# Designing a minibinder against a Caldanaerobacter spore coat protein

Target, the spore coat protein from Caldanaerobacter (possibly one domain of it): MCRVSCIFFIFMRILKLKLTKRRRRMMQLSTKELLYLDDILTMQQNMTKTLNDYATRCQDPQLKALCQNLANRCQNNFNSLIRHLS

Starting binder: SPDDAAAAAQYVAVIESIMGPMIDAMERHARRRGNKAAEAKVAEIREEARAIVEELRKLPKEELREILEQFAEELGSSEYMEDFAQILASL

Predicted structure:
């Protein structure tokens, strides 16, 4: 099977198969939802910091551009979540 | 080329820098909830992620780049954030 796409899809499938699926409402926040949103915000912030660090240190131009793109996407996710909480 | 192996290792490290924080978030959430079954599931996910990384180390730079490009597309999608929130909510 396709190696490139399979590895990412396998990882996401493992996450979904190991965990209970449930309906969620991002627009309605309970105490439980605030806890996992805090975890997601921390995750996006850590990814942004790490990816920016890689972008400054890597010499491969294609990887550098990808790290910058990834960091920007993580930052946008963080900002979007903050806006929903405000 | 010998420099391709060094570049491939850097691509794997960047991929790990995405996978790791996702697993860390699941672990932190499960621990904060005191859910021992969820903690065990996250430990299994961490072991499976290590197996995935070992497979990534076998891939050439060009394939690793394509994987990382797919990660960038997924991280920029609203479906990814909703799916991950759903995973955390299940812990």
């Amino acid at each position: 099977m396709c190696r490139v796409s399979c590895i990412f899809f396998i990882f996401m499938r493992i996450l979904k198969l190991k965990l209970t699926k449930r309906r969620r409402r991002m627009m309605q926040l309970s105490t439980k939802e605030l806890l996992y949103l805090d975890d997601i915000l921390t995750m996006q912030q850590n990814m942004t910091k790490t990816l920016n660090d890689y972008a400054t240190r890597c010499q491969d131009p294609q990887l550098k551009a990808l790290c910058q793109n990834l960091a920007n996407r993580c930052q946008n996710n963080f900002n979007s979540l903050i806006r929903h909480l405000s | 080329s010998p420099d391709d192996a060094a570049a491939a290792a850097q691509y794997v490290a960047v991929i790990e820098s995405i996978m790791g924080p996702m697993i860390d978030a699941m672990e932190r959430h499960a621990r904060r909830r005191g859910n021992k079954a969820a903690e065990a599931k996250v430990a299994e996910i961490r072991e499976e992620a290590r197996a995935i990384v070992e497979e990534l180390r076998k891939l050439p730079k060009e394939e690793l780049r394509e994987i990382l490009e797919q990660f960038a597309e997924e991280l920029g999608s609203s479906e990814y954030m909703e799916d991950f929130a759903q995973i955390l909510a299940s812990l």

All structures and binding outcomes here were predicted by computation, and none was measured.

## Helix 4 and the target's acidic patch

The first candidate, with the binder edit Tyr80→Gln, was predicted to be harmful. On helix 4, the tyrosine had grazed target Met43, Gln44 and Met47, whereas glutamine only brushed target Lys16. Binder Met22 also lost its packing against target Phe11 and Met47, so the ring may have supported neighbouring contacts.

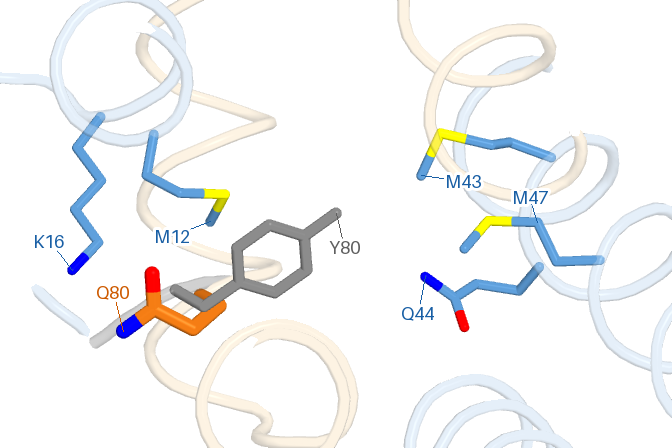
Tyr80→Gln, with the old side chain gray, the new one orange, and target Lys16, Met43, Gln44 and Met47 blue. Each close-up shows one of several predicted models, with close polar atoms joined by dashes; a bond that most other predictions lack is treated as absent in the text.

Glu82→Asp was predicted to be neutral. Neither acid made lasting contact with the target, which probably explained the indifference.

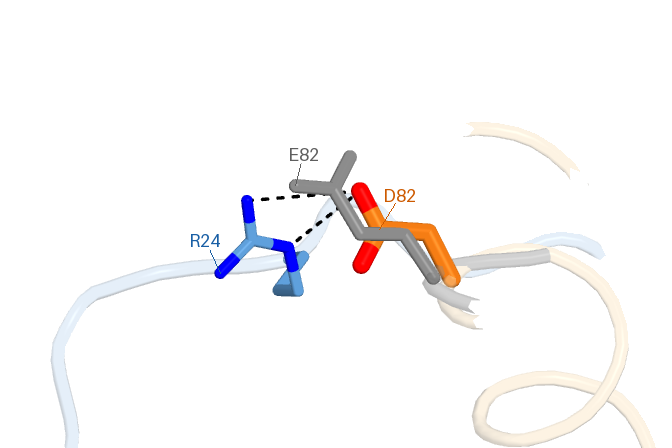
Glu82→Asp with target Arg24.

Arg32→His, on helix 1, scored level with the starting design, which remained the template. Salt bridges to target Asp38 and Asp39 gave way to a glancing contact with Asp39, suggesting that these ion pairs contributed little.

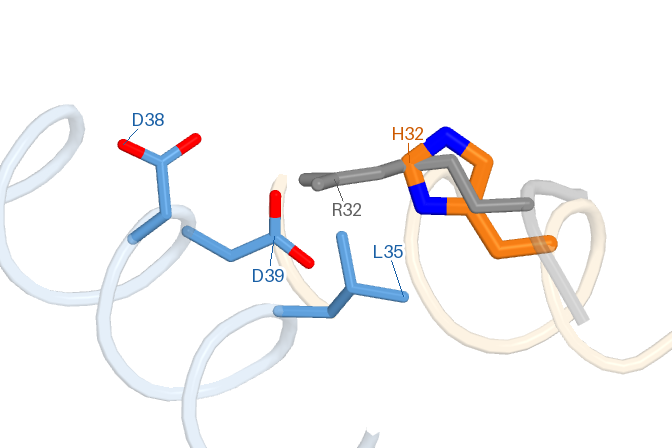
Arg32→His with target Leu35, Asp38 and Asp39.

## Around target Phe8, Phe11 and Leu70

Glu48→Tyr/Phe71→Val/Tyr80→Ile lowered predicted affinity. Binder position 48 moved from target Ile14 to Phe11, Val71 kept the contact with target Phe8, and Ile80 met target Met12. Elsewhere, contacts with target Val4 and Ile7 were lost. No single edit could be blamed, although replacing Tyr80 had already been unfavourable once.

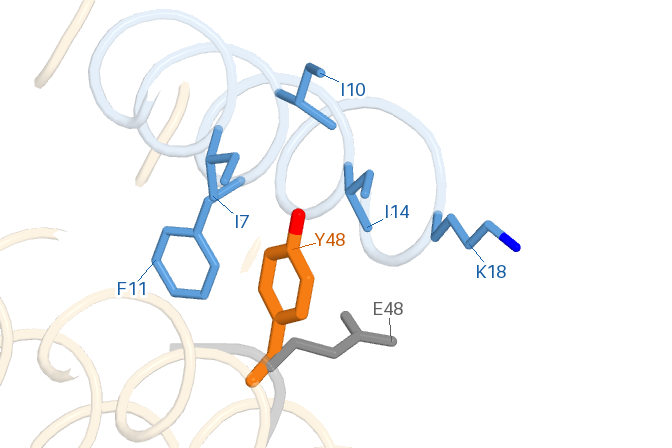
Glu48→Tyr with target Phe11, Ile14 and Lys18.

Met19→Phe/Phe71→Tyr was predicted to be tolerated, but was not kept. The binder shifted, and the two positions gave up their packing against target Phe11 and Phe8, respectively. The contacts did not explain why these losses cost so little.

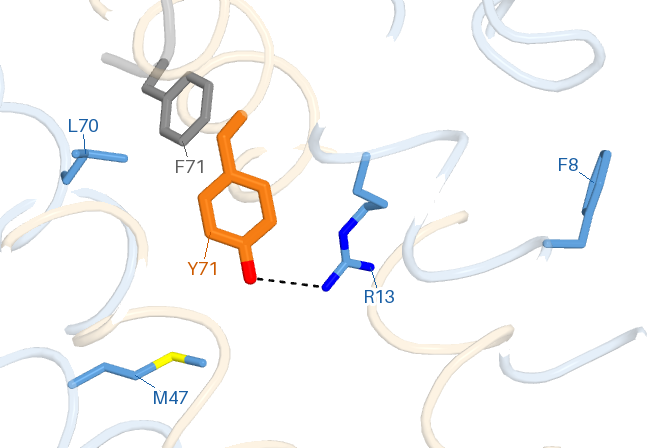
Phe71→Tyr with target Phe8, Met47 and Leu70.

Ala72→Leu was predicted to be beneficial and gave the new template. Alanine on helix 3 had rested against target Leu70, with a backbone hydrogen bond to Arg73. Leucine packed against target Asn69, Leu70 and Arg73, plausibly burying surface beyond the reach of a methyl group.

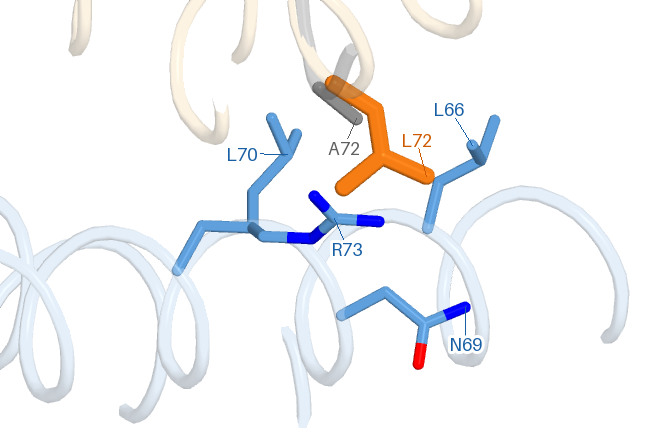
Ala72→Leu with target Asn69, Leu70 and Arg73.

## Around target Tyr36

His29→Arg/Met81→Leu scored above the template, and both edits were carried forward. Histidine had hydrogen-bonded to target Asp39, whereas arginine bonded to target Tyr36 while still lying against it. Leu81 retained only target Asn77 of methionine's partners, giving up Ile40 and Gln44. Binder Ser17 and Leu59 gained contacts too, but the benefit could not be assigned to either edit.

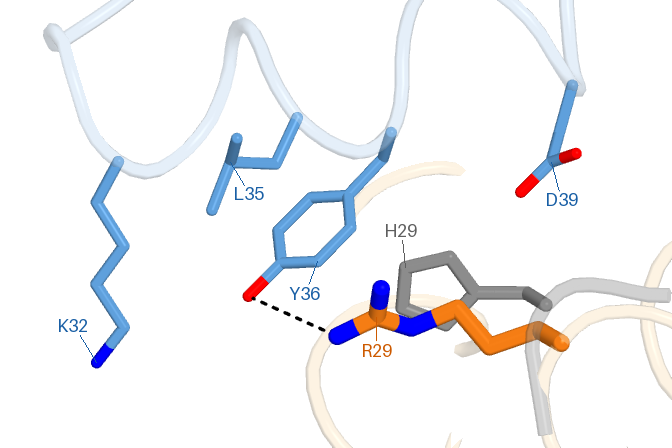
His29→Arg with target Leu35, Tyr36 and Asp39.

Leu88→Trp was predicted to be strongly deleterious. Leucine had sat against target Ile40, and tryptophan added packing with target Tyr36 and Asp39, plus a hydrogen bond to the latter. These gains did not account for the result. The bulky indole may have disturbed the fit elsewhere, since binder Met22 lost target Met47.

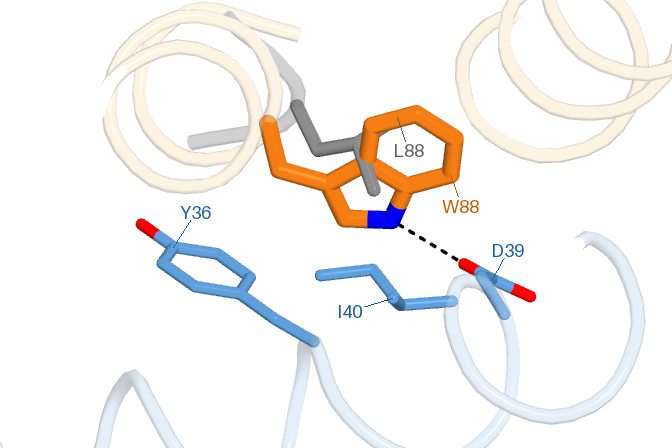
Leu88→Trp with target Tyr36, Asp39 and Ile40.

## Helix 2 and the target's Tyr54 patch

Glu48→Val was predicted to be harmless and was not adopted. A salt bridge to target Lys18 was replaced by a faint contact with target Ile14, so this ion pair also appeared dispensable.

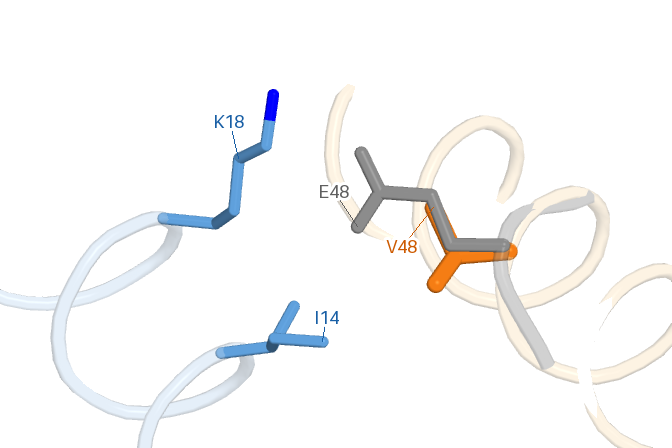
Glu48→Val with target Ile14 and Lys18.

With Val14→Tyr/Asp83→Gln, predicted affinity was far lower, and the binder could not be placed reliably. Valine had nestled among target Tyr54, Leu63 and Cys67, while aspartate had formed a salt bridge with target Lys16. Crowding by the tyrosine, loss of the charge pair, or both could have been responsible.

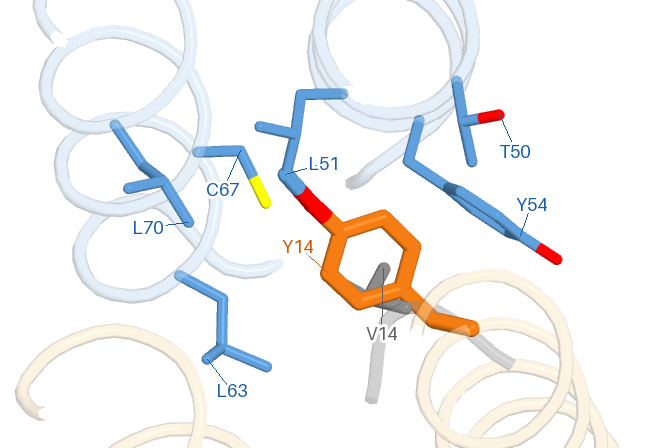
Val14→Tyr with target Tyr54, Leu63 and Cys67.

Lys41→Arg/Ile52→Glu/Ala89→Leu scored about the same as the template, which stayed in place. Position 41 exchanged packing against target Leu19 for a light touch on Leu17, and position 89 remained against target Tyr36. Position 52 only skimmed the target before and after, perhaps explaining why it accepted a charge.

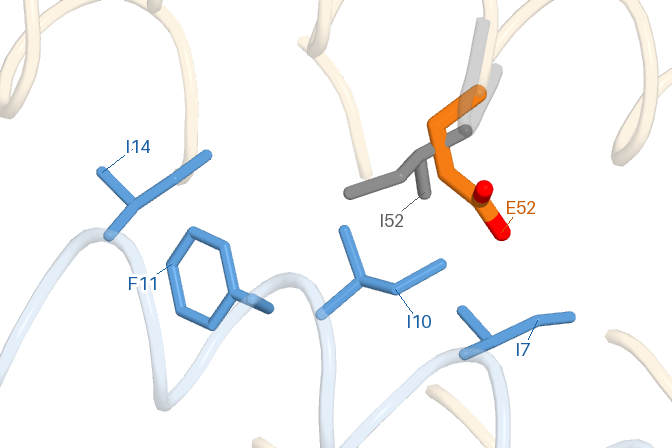
Ile52→Glu with target Ile7, Ile10, Phe11 and Ile14.

## The target helix from Tyr36 to Tyr54

Pro21→Glu/Phe84→Ile/Leu91→Ile was predicted to be advantageous and became the template. Glu21 kept proline's contact with target Met47, added Asn46 and hydrogen-bonded to Thr50. Nearby, binder Ser17 gained a hydrogen bond to target Tyr54. Ile84 retained target Met43 and traded Leu15 for Met12, while position 91 stayed on target Leu19. Proline lacks a backbone amide hydrogen, so its removal may have regularised helix 1, but the edits were not tested separately.

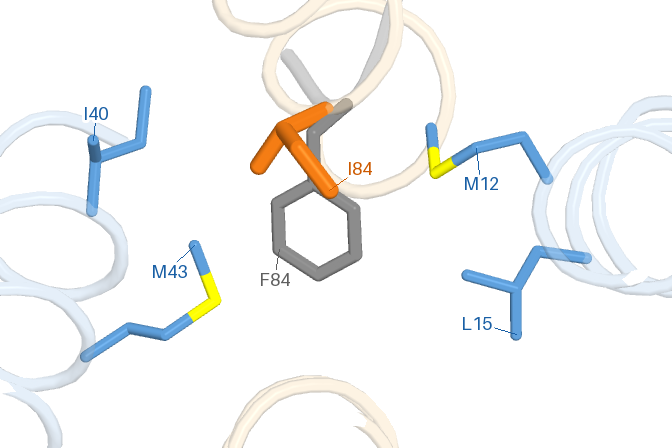
Phe84→Ile with target Met12, Leu15, Ile40 and Met43.

Arg29→Pro/Phe71→Leu scored below this template. Arg29 had by then formed a salt bridge with target Asp39, which proline could not supply, and position 71 moved from target Ile7 and Phe8 to Phe11. The binder shifted and lost its hydrogen bonds to target Thr50 and Tyr54. Distortion of helix 1 by proline was one possible cause.

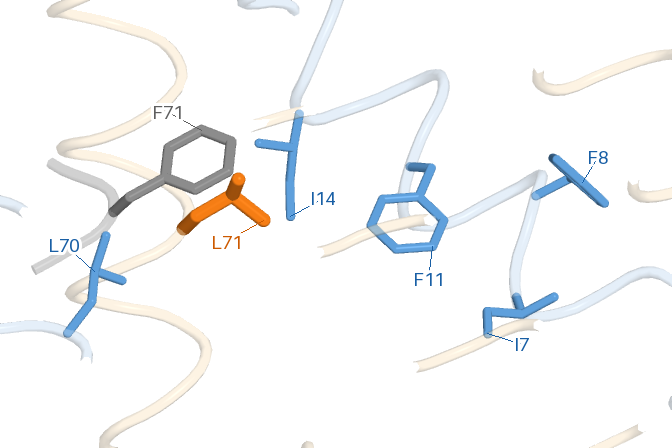
Phe71→Leu with target Ile7, Phe8 and Phe11.

## The charged margins and helix 3

Gln86→Glu left predicted affinity essentially unchanged and was not retained. Glutamine had brushed target Thr20, Arg23 and Arg24, and glutamate brushed Thr20 and Gln28. Despite the nearby arginines, the new acid formed no salt bridge.

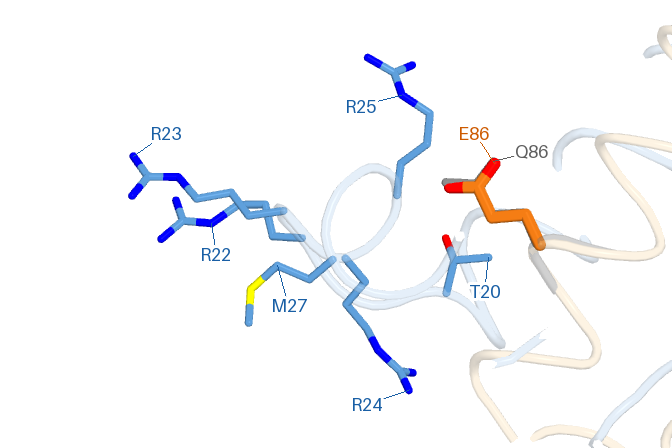
Gln86→Glu with target Thr20, Arg23 and Arg24.

Arg29→Glu/Lys61→Glu/Glu74→Asp was predicted to be severely damaging. Glu29 replaced the salt bridge to target Asp39 with a like charge, and Glu61 put another beside target Asp60. The binder moved, with position 74 leaving target Phe8 and Phe9 for Ile14. Repulsion was a likely contributor, though each edit's share was unknown.

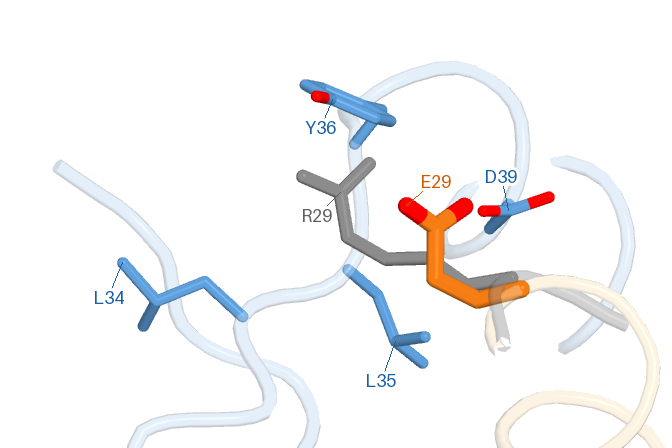
Arg29→Glu, with the old binder laid onto the new pose, beside target Leu35, Tyr36 and Asp39.

Leu72→Ala/Leu75→Met/Gln86→Glu was predicted to be neutral, so the template stood. Alanine gave up packing against target Asn69 and Arg73, while Met75 kept target Met47 and added Phe8 and Leu70. Glu86 remained peripheral. Since Leu72 had helped alone and Glu86 had made no difference, methionine may have offset the loss of leucine.

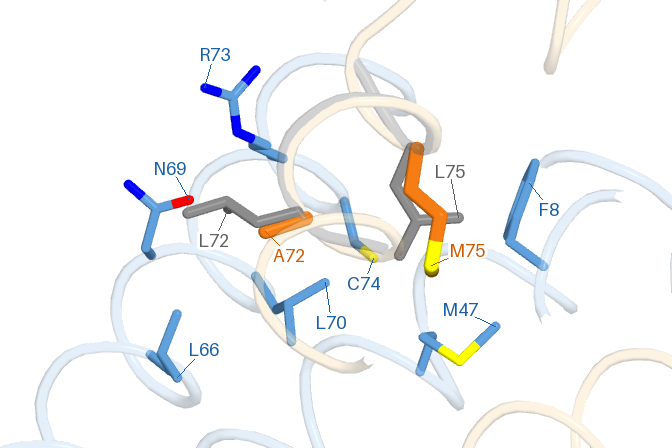
Leu75→Met and Leu72→Ala with target Phe8, Met47, Asn69, Leu70 and Arg73.

## The whole interface

The best design carried Pro21→Glu/His29→Arg/Ala72→Leu/Met81→Leu/Phe84→Ile/Leu91→Ile. It scored far above the starting binder, and its interface was predicted with confidence.

Final binder: SPDDAAAAAQYVAVIESIMGEMIDAMERRARRRGNKAAEAKVAEIREEARAIVEELRKLPKEELREILEQFLEELGSSEYLEDIAQILASI

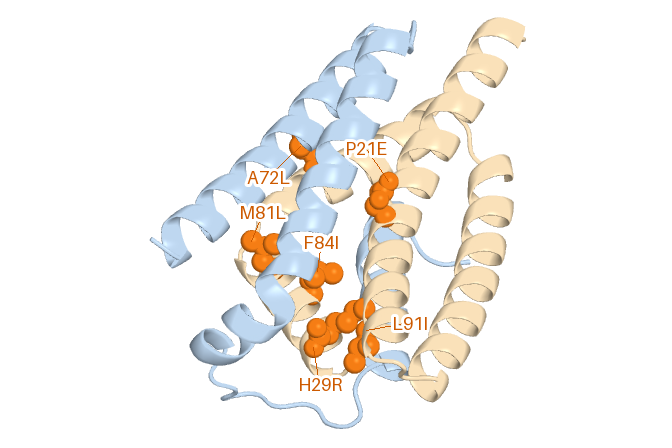
The final complex, with the target pale blue, the binder pale orange and the side chains that differ from the start as orange spheres.

The predictions favoured a broad, mostly nonpolar binding face. Binder Val14 and Ile18 covered the target surface around Leu51, Tyr54, Leu63 and Leu70. Binder Met22, Met26, Ile45, Ile84 and Ile87 covered the target's hydrophobic residues from Phe11 to Leu19. Single edits supported leucine over alanine at 72, tyrosine over glutamine at 80, and leucine over tryptophan at 88, although Ala72 was tolerated alongside Met75.

Among polar residues, the favoured combinations placed binder Glu21 by target Thr50 and binder Arg29 by target Asp39. Binder positions 32, 48, 82 and 86 accepted the single edits tried, even when salt bridges were lost. The predictions argued against a bulky ring at 88 and, less certainly because the edits came in groups, against a large aromatic at 14, loss of the acid at 83, proline within helix 1, and acidic side chains facing target Asp39 or Asp60.